Shaping a nanobody against the repressor SdpR

The target was SdpR, a transcriptional repressor from Planctomycetota. The site was a largely helical surface, bordered by loops and short strands.

The target sequence, possibly one domain of the protein: MAEPSRTPEIECAVFLKALGDPLRLQIVRGLQSGPLSVSDIALSLDQEIGVVSHHLRVLFHAHVVTTQRDGKFIYYSLSEDLLNPRTRKQLLDFGCCKLDIGPMTTH

The starting nanobody: QVQLQESGGGLVQAGGSLRLSCAASGTTISDKAMGWYRQAPGKQREWVAGIFSNGNTEYADFVKGRFTISRDNAKNTVFLQMNSLKPEDTAVYYCNRGGGGLLSGGYPWGKGTQVTVSS

Residues are numbered sequentially along each chain, without an antibody scheme. Every structure and outcome here was predicted by computation, and none was measured.

The first design carried Gly101Leu + Leu102Ile in CDR3 and tied with the starting baseline on predicted affinity. Gly101 had only grazed the target, whereas leucine packed on target Leu36 and Asp40. Ile102, however, gave up its predecessor's contacts with target Gly30, Leu36 and Ser44. Gain and loss may have cancelled, and the baseline stayed.

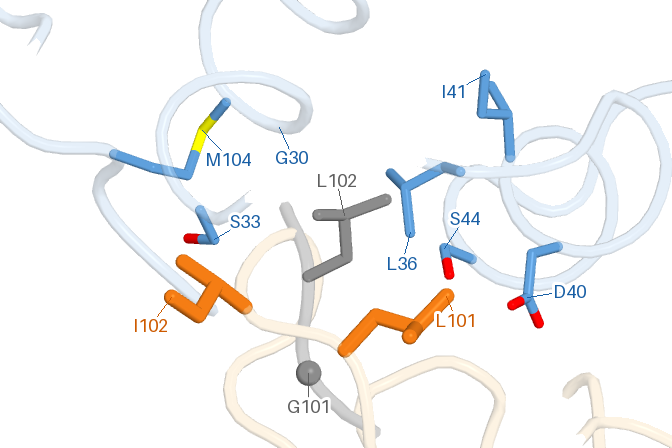
Gly101Leu + Leu102Ile near target Gly30, Leu36, Asp40 and Ser44, with old side chains gray, new ones orange and target residues blue. These views use one predicted model apiece and draw its polar contacts as dashes; the text follows the consensus of the predictions, so the two can differ.

With Gly50Pro + Phe52Gly in CDR2, predicted binding was severely compromised, and no reliable pose emerged. Phe52 had rested on target Ala42, Leu43 and Asp46, while Gly50 just brushed Leu43. Removing the ring presumably cost packing, though proline could also have distorted the backbone.

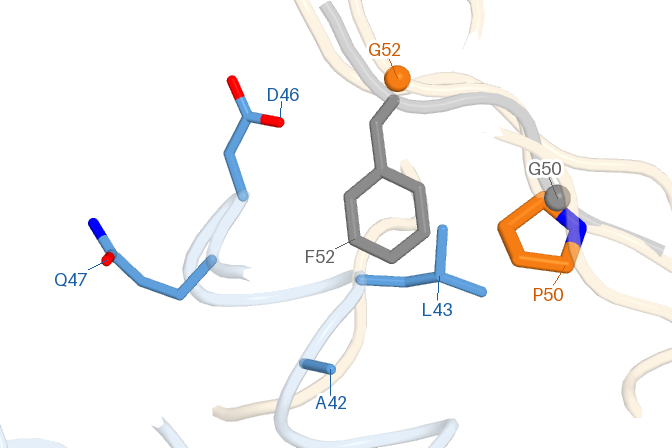
Gly50Pro + Phe52Gly overlaid on the earlier pose, near target Ala42, Leu43 and Asp46.

As for Ser53Asp + Leu103Phe, that design was expected to bind far more loosely, and could not be placed confidently. Ser53 in CDR2 had hydrogen-bonded to target Asp46 through both backbone and side chain, so aspartate probably set like charges together. Leu103 in CDR3 had packed on target Gln26 and Leu45, and its replacement could not be judged separately.

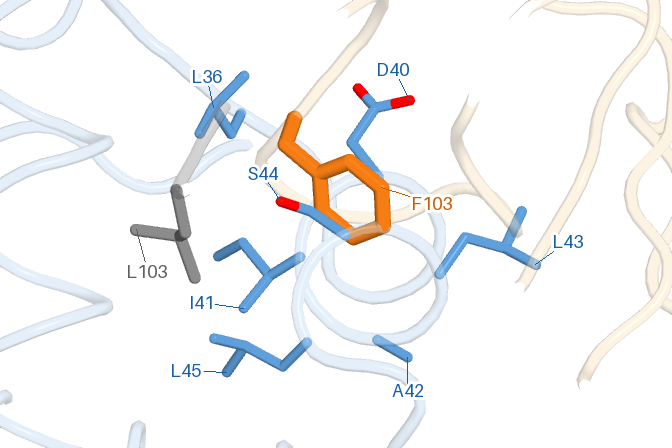
Leu103Phe overlaid on the earlier pose, near target Leu36, Ser44 and Leu45.

Against the baseline, Gly98Pro + Leu103Trp in CDR3 won on predicted affinity. Where glycine had made glancing contact, Pro98 packed on target Leu43, and its backbone hydrogen-bonded to Ser44. Trp103 hydrogen-bonded to the target's Gln26 backbone and spread over Gly30, Leu36, Ile41, Ser44 and Leu45. The pose shifted, and framework Tyr37 gained a hydrogen bond to target Asp40. A stiffer loop and broader packing may both have helped. This became the baseline.

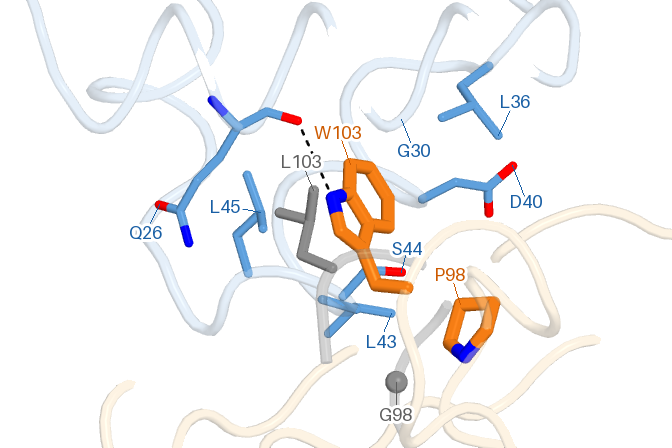
Gly98Pro + Leu103Trp near target Gln26, Leu43, Ser44 and Leu45.

Making Gly50Ser + Asn56Arg in CDR2 left expected binding essentially untouched. Serine, like glycine, only skimmed target Leu43. Arg56 turned asparagine's hydrogen bond with target Glu48 into a salt bridge, but the binder's Phe52 lost contact with target Leu43 and Gln47. Pairing charges brought no evident net benefit, and neither replacement was kept.

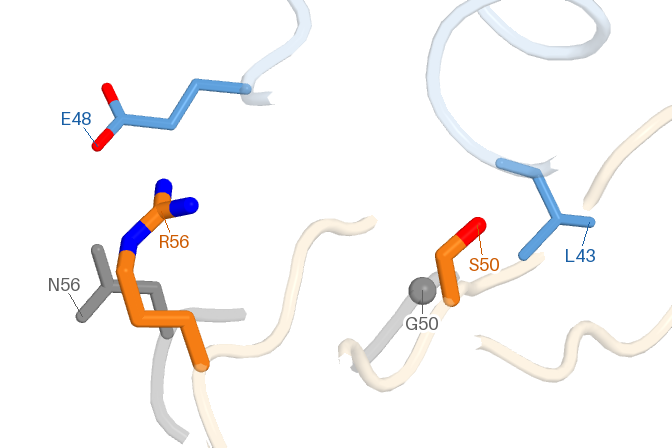
Gly50Ser + Asn56Arg near target Leu43 and Glu48.

With Asn56His + Gly100Leu, the nanobody was predicted to bind more tightly. His56 packed on target Glu48 in place of the hydrogen bond. In CDR3, Gly100 had lacked a steady partner, but leucine settled against target Ile41, Ser44 and Leu45, with a backbone hydrogen bond to Ser44. The binder's Trp103 meanwhile left target Leu36 and Ile41. Leucine plausibly suited this largely nonpolar patch, although the replacements were not separated. Both entered the baseline.

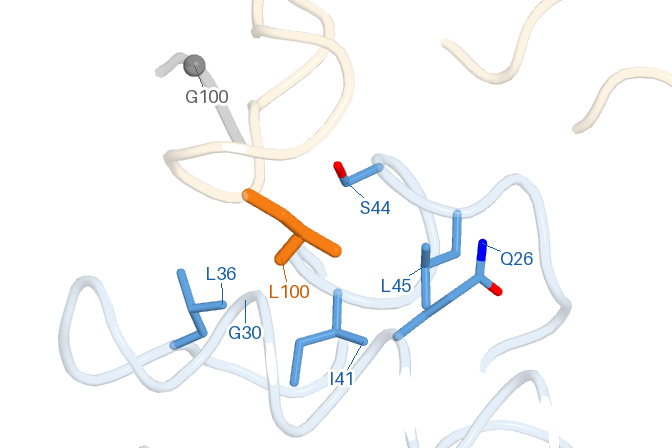
Gly100Leu near target Ile41, Ser44 and Leu45, with the old binder overlaid on the new pose.

The Phe52Leu + Leu100Thr design tied with that baseline on computed affinity. Leu52 retained target Asp46, Gln47 and Glu48 but let go of Ala42 and Leu43, and Thr100 held no steady contact. The binder's Glu58 and Trp103 picked up packing elsewhere, yet the contacts did not really explain why such losses were tolerated. The baseline stood.

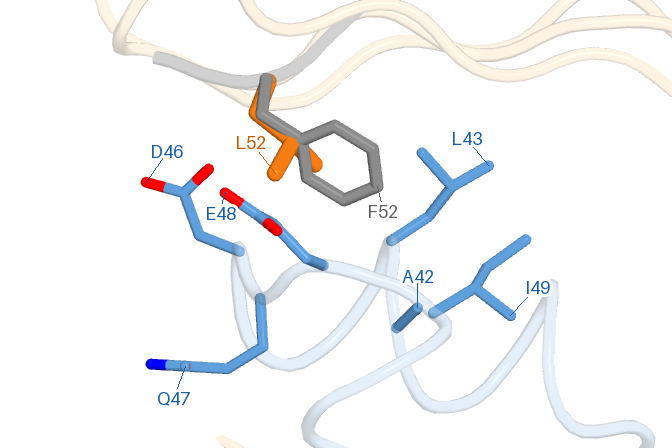
Phe52Leu near target Ala42, Leu43, Asp46, Gln47 and Glu48.

With Glu58Gly + Gly101Met, predicted binding was badly compromised, leaving no dependable pose. Glu58 in CDR2 had packed on target Ile49, despite lying near the like-charged Glu48, and Gly101 had grazed target Ser33. Lost packing, a looser CDR2 or crowding by methionine could each have been responsible.

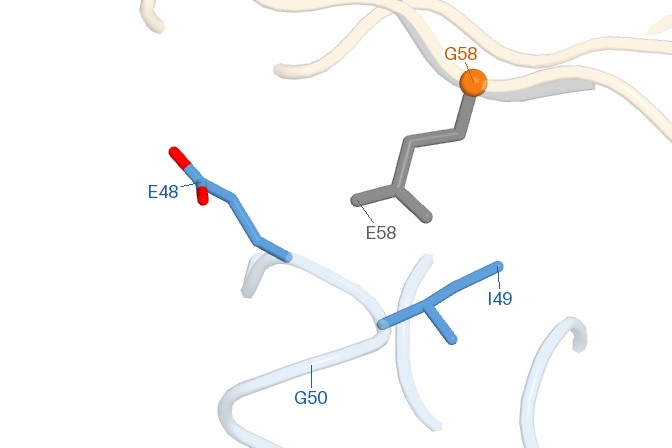
Glu58Gly overlaid on the earlier pose, near target Glu48, Ile49 and Gly50.

For His56Phe + Gly101Ala, the prediction was much looser binding. Phenylalanine packed on target Glu48 as histidine had, and alanine only brushed target Ser33 and Thr105. The contacts offered no explanation for so large a drop. Perhaps this version of CDR3 needed glycine's flexibility, although the starting loop had tolerated leucine there.

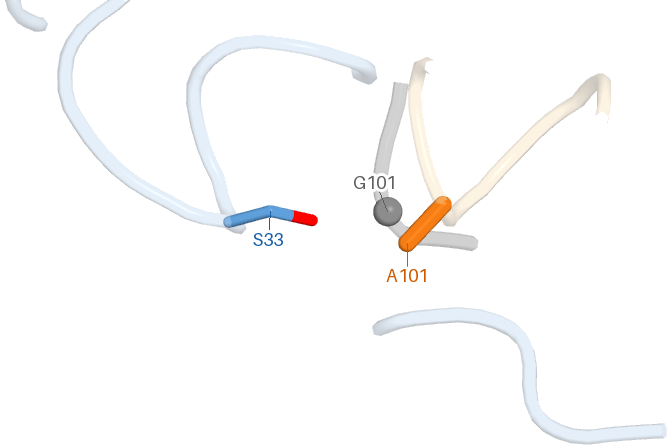
Gly101Ala beside target Ser33.

Against the baseline, Pro98Phe + Ser104Leu in CDR3 lost heavily on predicted affinity, and its placement was uncertain. Pro98 had nestled against target Asp40 and Leu43 while its backbone bonded to Ser44, whereas the binder's Ser104 had hardly touched the target. A large ring may not have fitted proline's place, though leucine could have contributed.

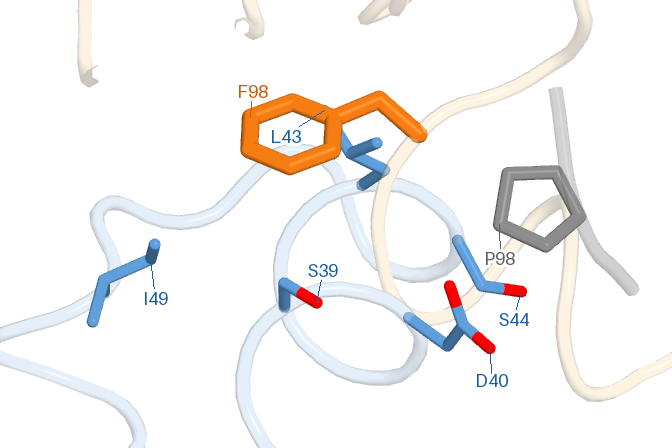
Pro98Phe overlaid on the earlier pose, near target Asp40, Leu43 and Ser44.

Making Ala33Arg + Leu102Asn sharply compromised expected binding, with no convincing pose. Ala33 in CDR1 had sat against target Leu43 and Asp46, while Leu102 by then only grazed target Ser33. Arginine might seem a natural partner for aspartate, but there may have been too little room for it.

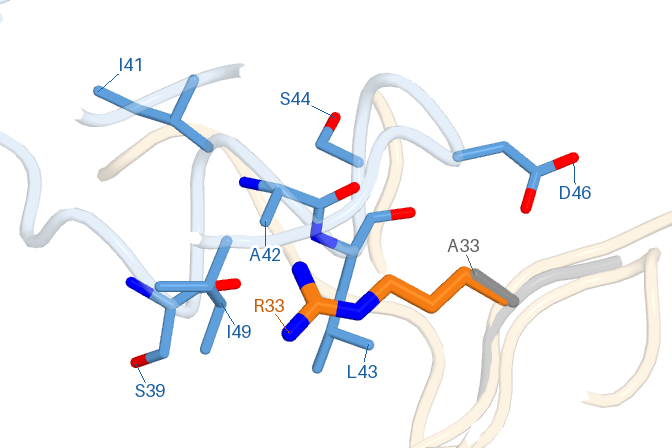
Ala33Arg overlaid on the earlier pose, near target Leu43 and Asp46.

With His56Leu + Leu100Gly, the nanobody was predicted to bind more loosely. Leu56 still packed on target Glu48, but Gly100 surrendered the contacts with target Ile41, Ser44 and Leu45, including the hydrogen bond. Neighbouring binder residues gained some packing, apparently too little to compensate.

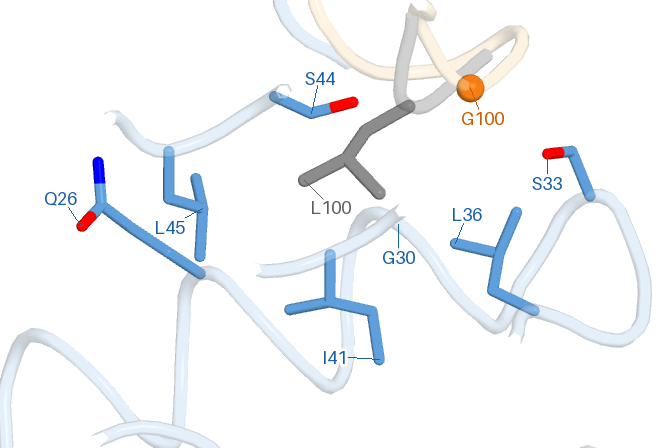
Leu100Gly near target Ile41, Ser44 and Leu45.

The Asn54Asp + Leu100Ser design lost to the baseline on computed affinity. Asn54 in CDR2 had lightly touched target Glu48, and aspartate, possibly repelled, made no lasting contact. Ser100 abandoned leucine's patch, and the binder's Pro98 came off target Asp40. Since threonine at 100 had been tolerated in another pairing, serine could not simply take the blame.

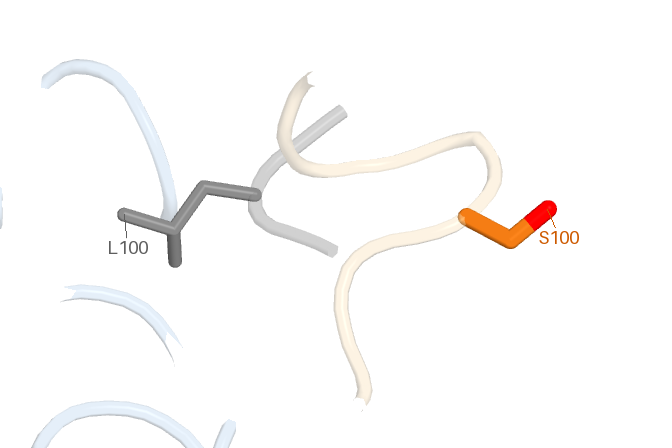
Leu100Ser, with the old binder overlaid on the new pose and no target residue close enough to draw.

With Phe52Tyr + Trp103Tyr, predicted binding improved. Tyr52 preserved phenylalanine's packing on target Ala42, Leu43 and Asp46 through Glu48. Trp103 had by then been resting only on target Arg29, whereas tyrosine also reached Gln26 and formed a backbone-to-backbone hydrogen bond with target Met104. The smaller ring may have seated the loop better, though either tyrosine could have mattered. This became the baseline.

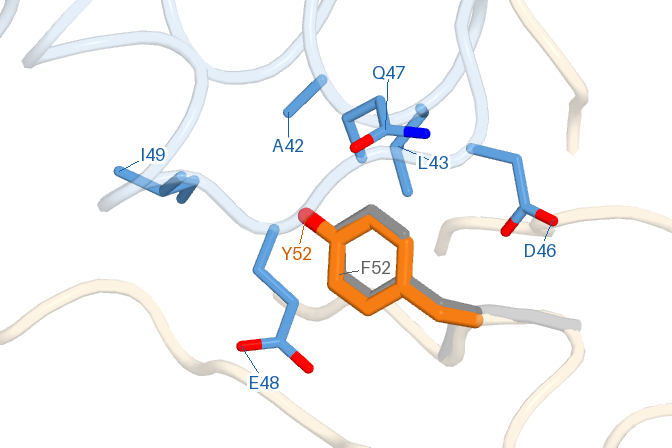
Phe52Tyr near target Ala42, Leu43, Asp46, Gln47 and Glu48.

As for Leu100Asn + Leu102Val, looser binding was expected. Leu100 had now covered target Gln26, Gly30, Leu36, Ile41, Ser44 and Leu45. Asparagine hydrogen-bonded to Ser33 and Ser44 but packed only on Gly30 and Ser44. Val102 lost leucine's backbone bond to target Ser33, and the binder's Arg97 and Pro98 lost their bonds to target Ser44. The new polar contacts apparently did not repay these losses.

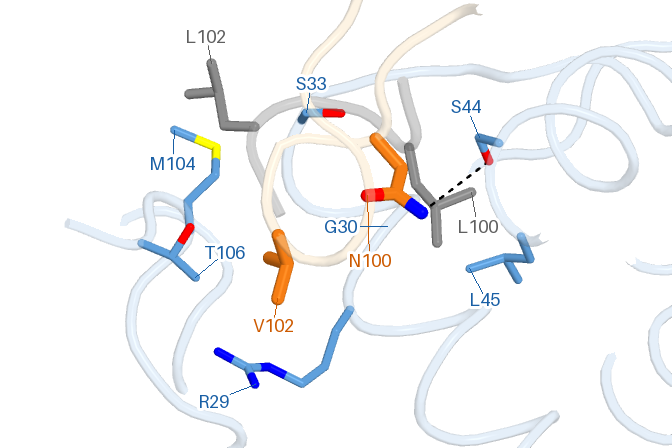
Leu100Asn + Leu102Val near target Arg29, Gly30, Ser33 and Ser44.

Against the baseline, Leu102His + Ser104Arg tied on predicted affinity. His102 kept the packing and backbone bond at target Ser33 but lost target Met104. Arg104 hydrogen-bonded to target Ser44, which the binder's serine had merely brushed. The exchange seemed roughly even, and the baseline stayed.

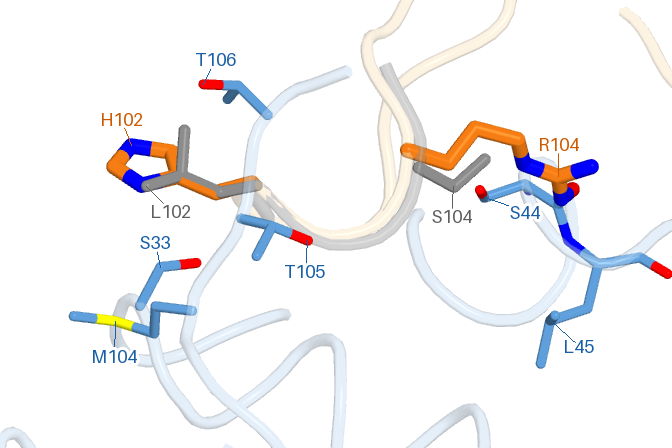
Leu102His + Ser104Arg near target Ser33, Ser44 and Met104.

The best design overall therefore carried Phe52Tyr + Asn56His + Gly98Pro + Gly100Leu + Leu103Tyr. It had a confidently modelled interface and was predicted to bind far better than the start.

Its sequence: QVQLQESGGGLVQAGGSLRLSCAASGTTISDKAMGWYRQAPGKQREWVAGIYSNGHTEYADFVKGRFTISRDNAKNTVFLQMNSLKPEDTAVYYCNRPGLGLYSGGYPWGKGTQVTVSS

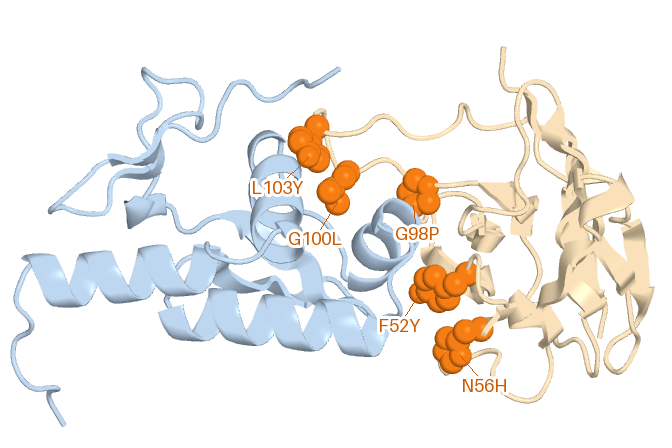
The final complex, with the target pale blue, the binder pale orange and the changed side chains as orange spheres.

So what did this target want? In CDR3, the predictions favored compact Pro98 against target Asp40 and Leu43, hydrophobic Leu100 on the patch around Leu36, Ile41 and Leu45, and aromatic Tyr103 by Gln26 and Arg29. Hydrogen bonds from binder positions 97, 98 and 100 converged on target Ser44, while position 102 accepted leucine or histidine at Ser33.

In CDR1 and CDR2, they favored small Ala33 and hydrogen-bonding Ser53 at target Asp46, Tyr52 alongside, His56 on Glu48 and Glu58 against Ile49. The framework added Tyr37 bonding to target Asp40 and Glu46 pairing with target Lys72.

Because replacements came in pairs, the warnings remain inferences. The predictions argued against bulk at binder positions 33 and 98, new acidic residues near target Asp46 and Glu48, glycine at 52 or 58, and enlarging Gly101 once Leu100 was present. Giving up Leu100 usually accompanied weaker predicted binding, and extra polar contacts alone did not assure a gain.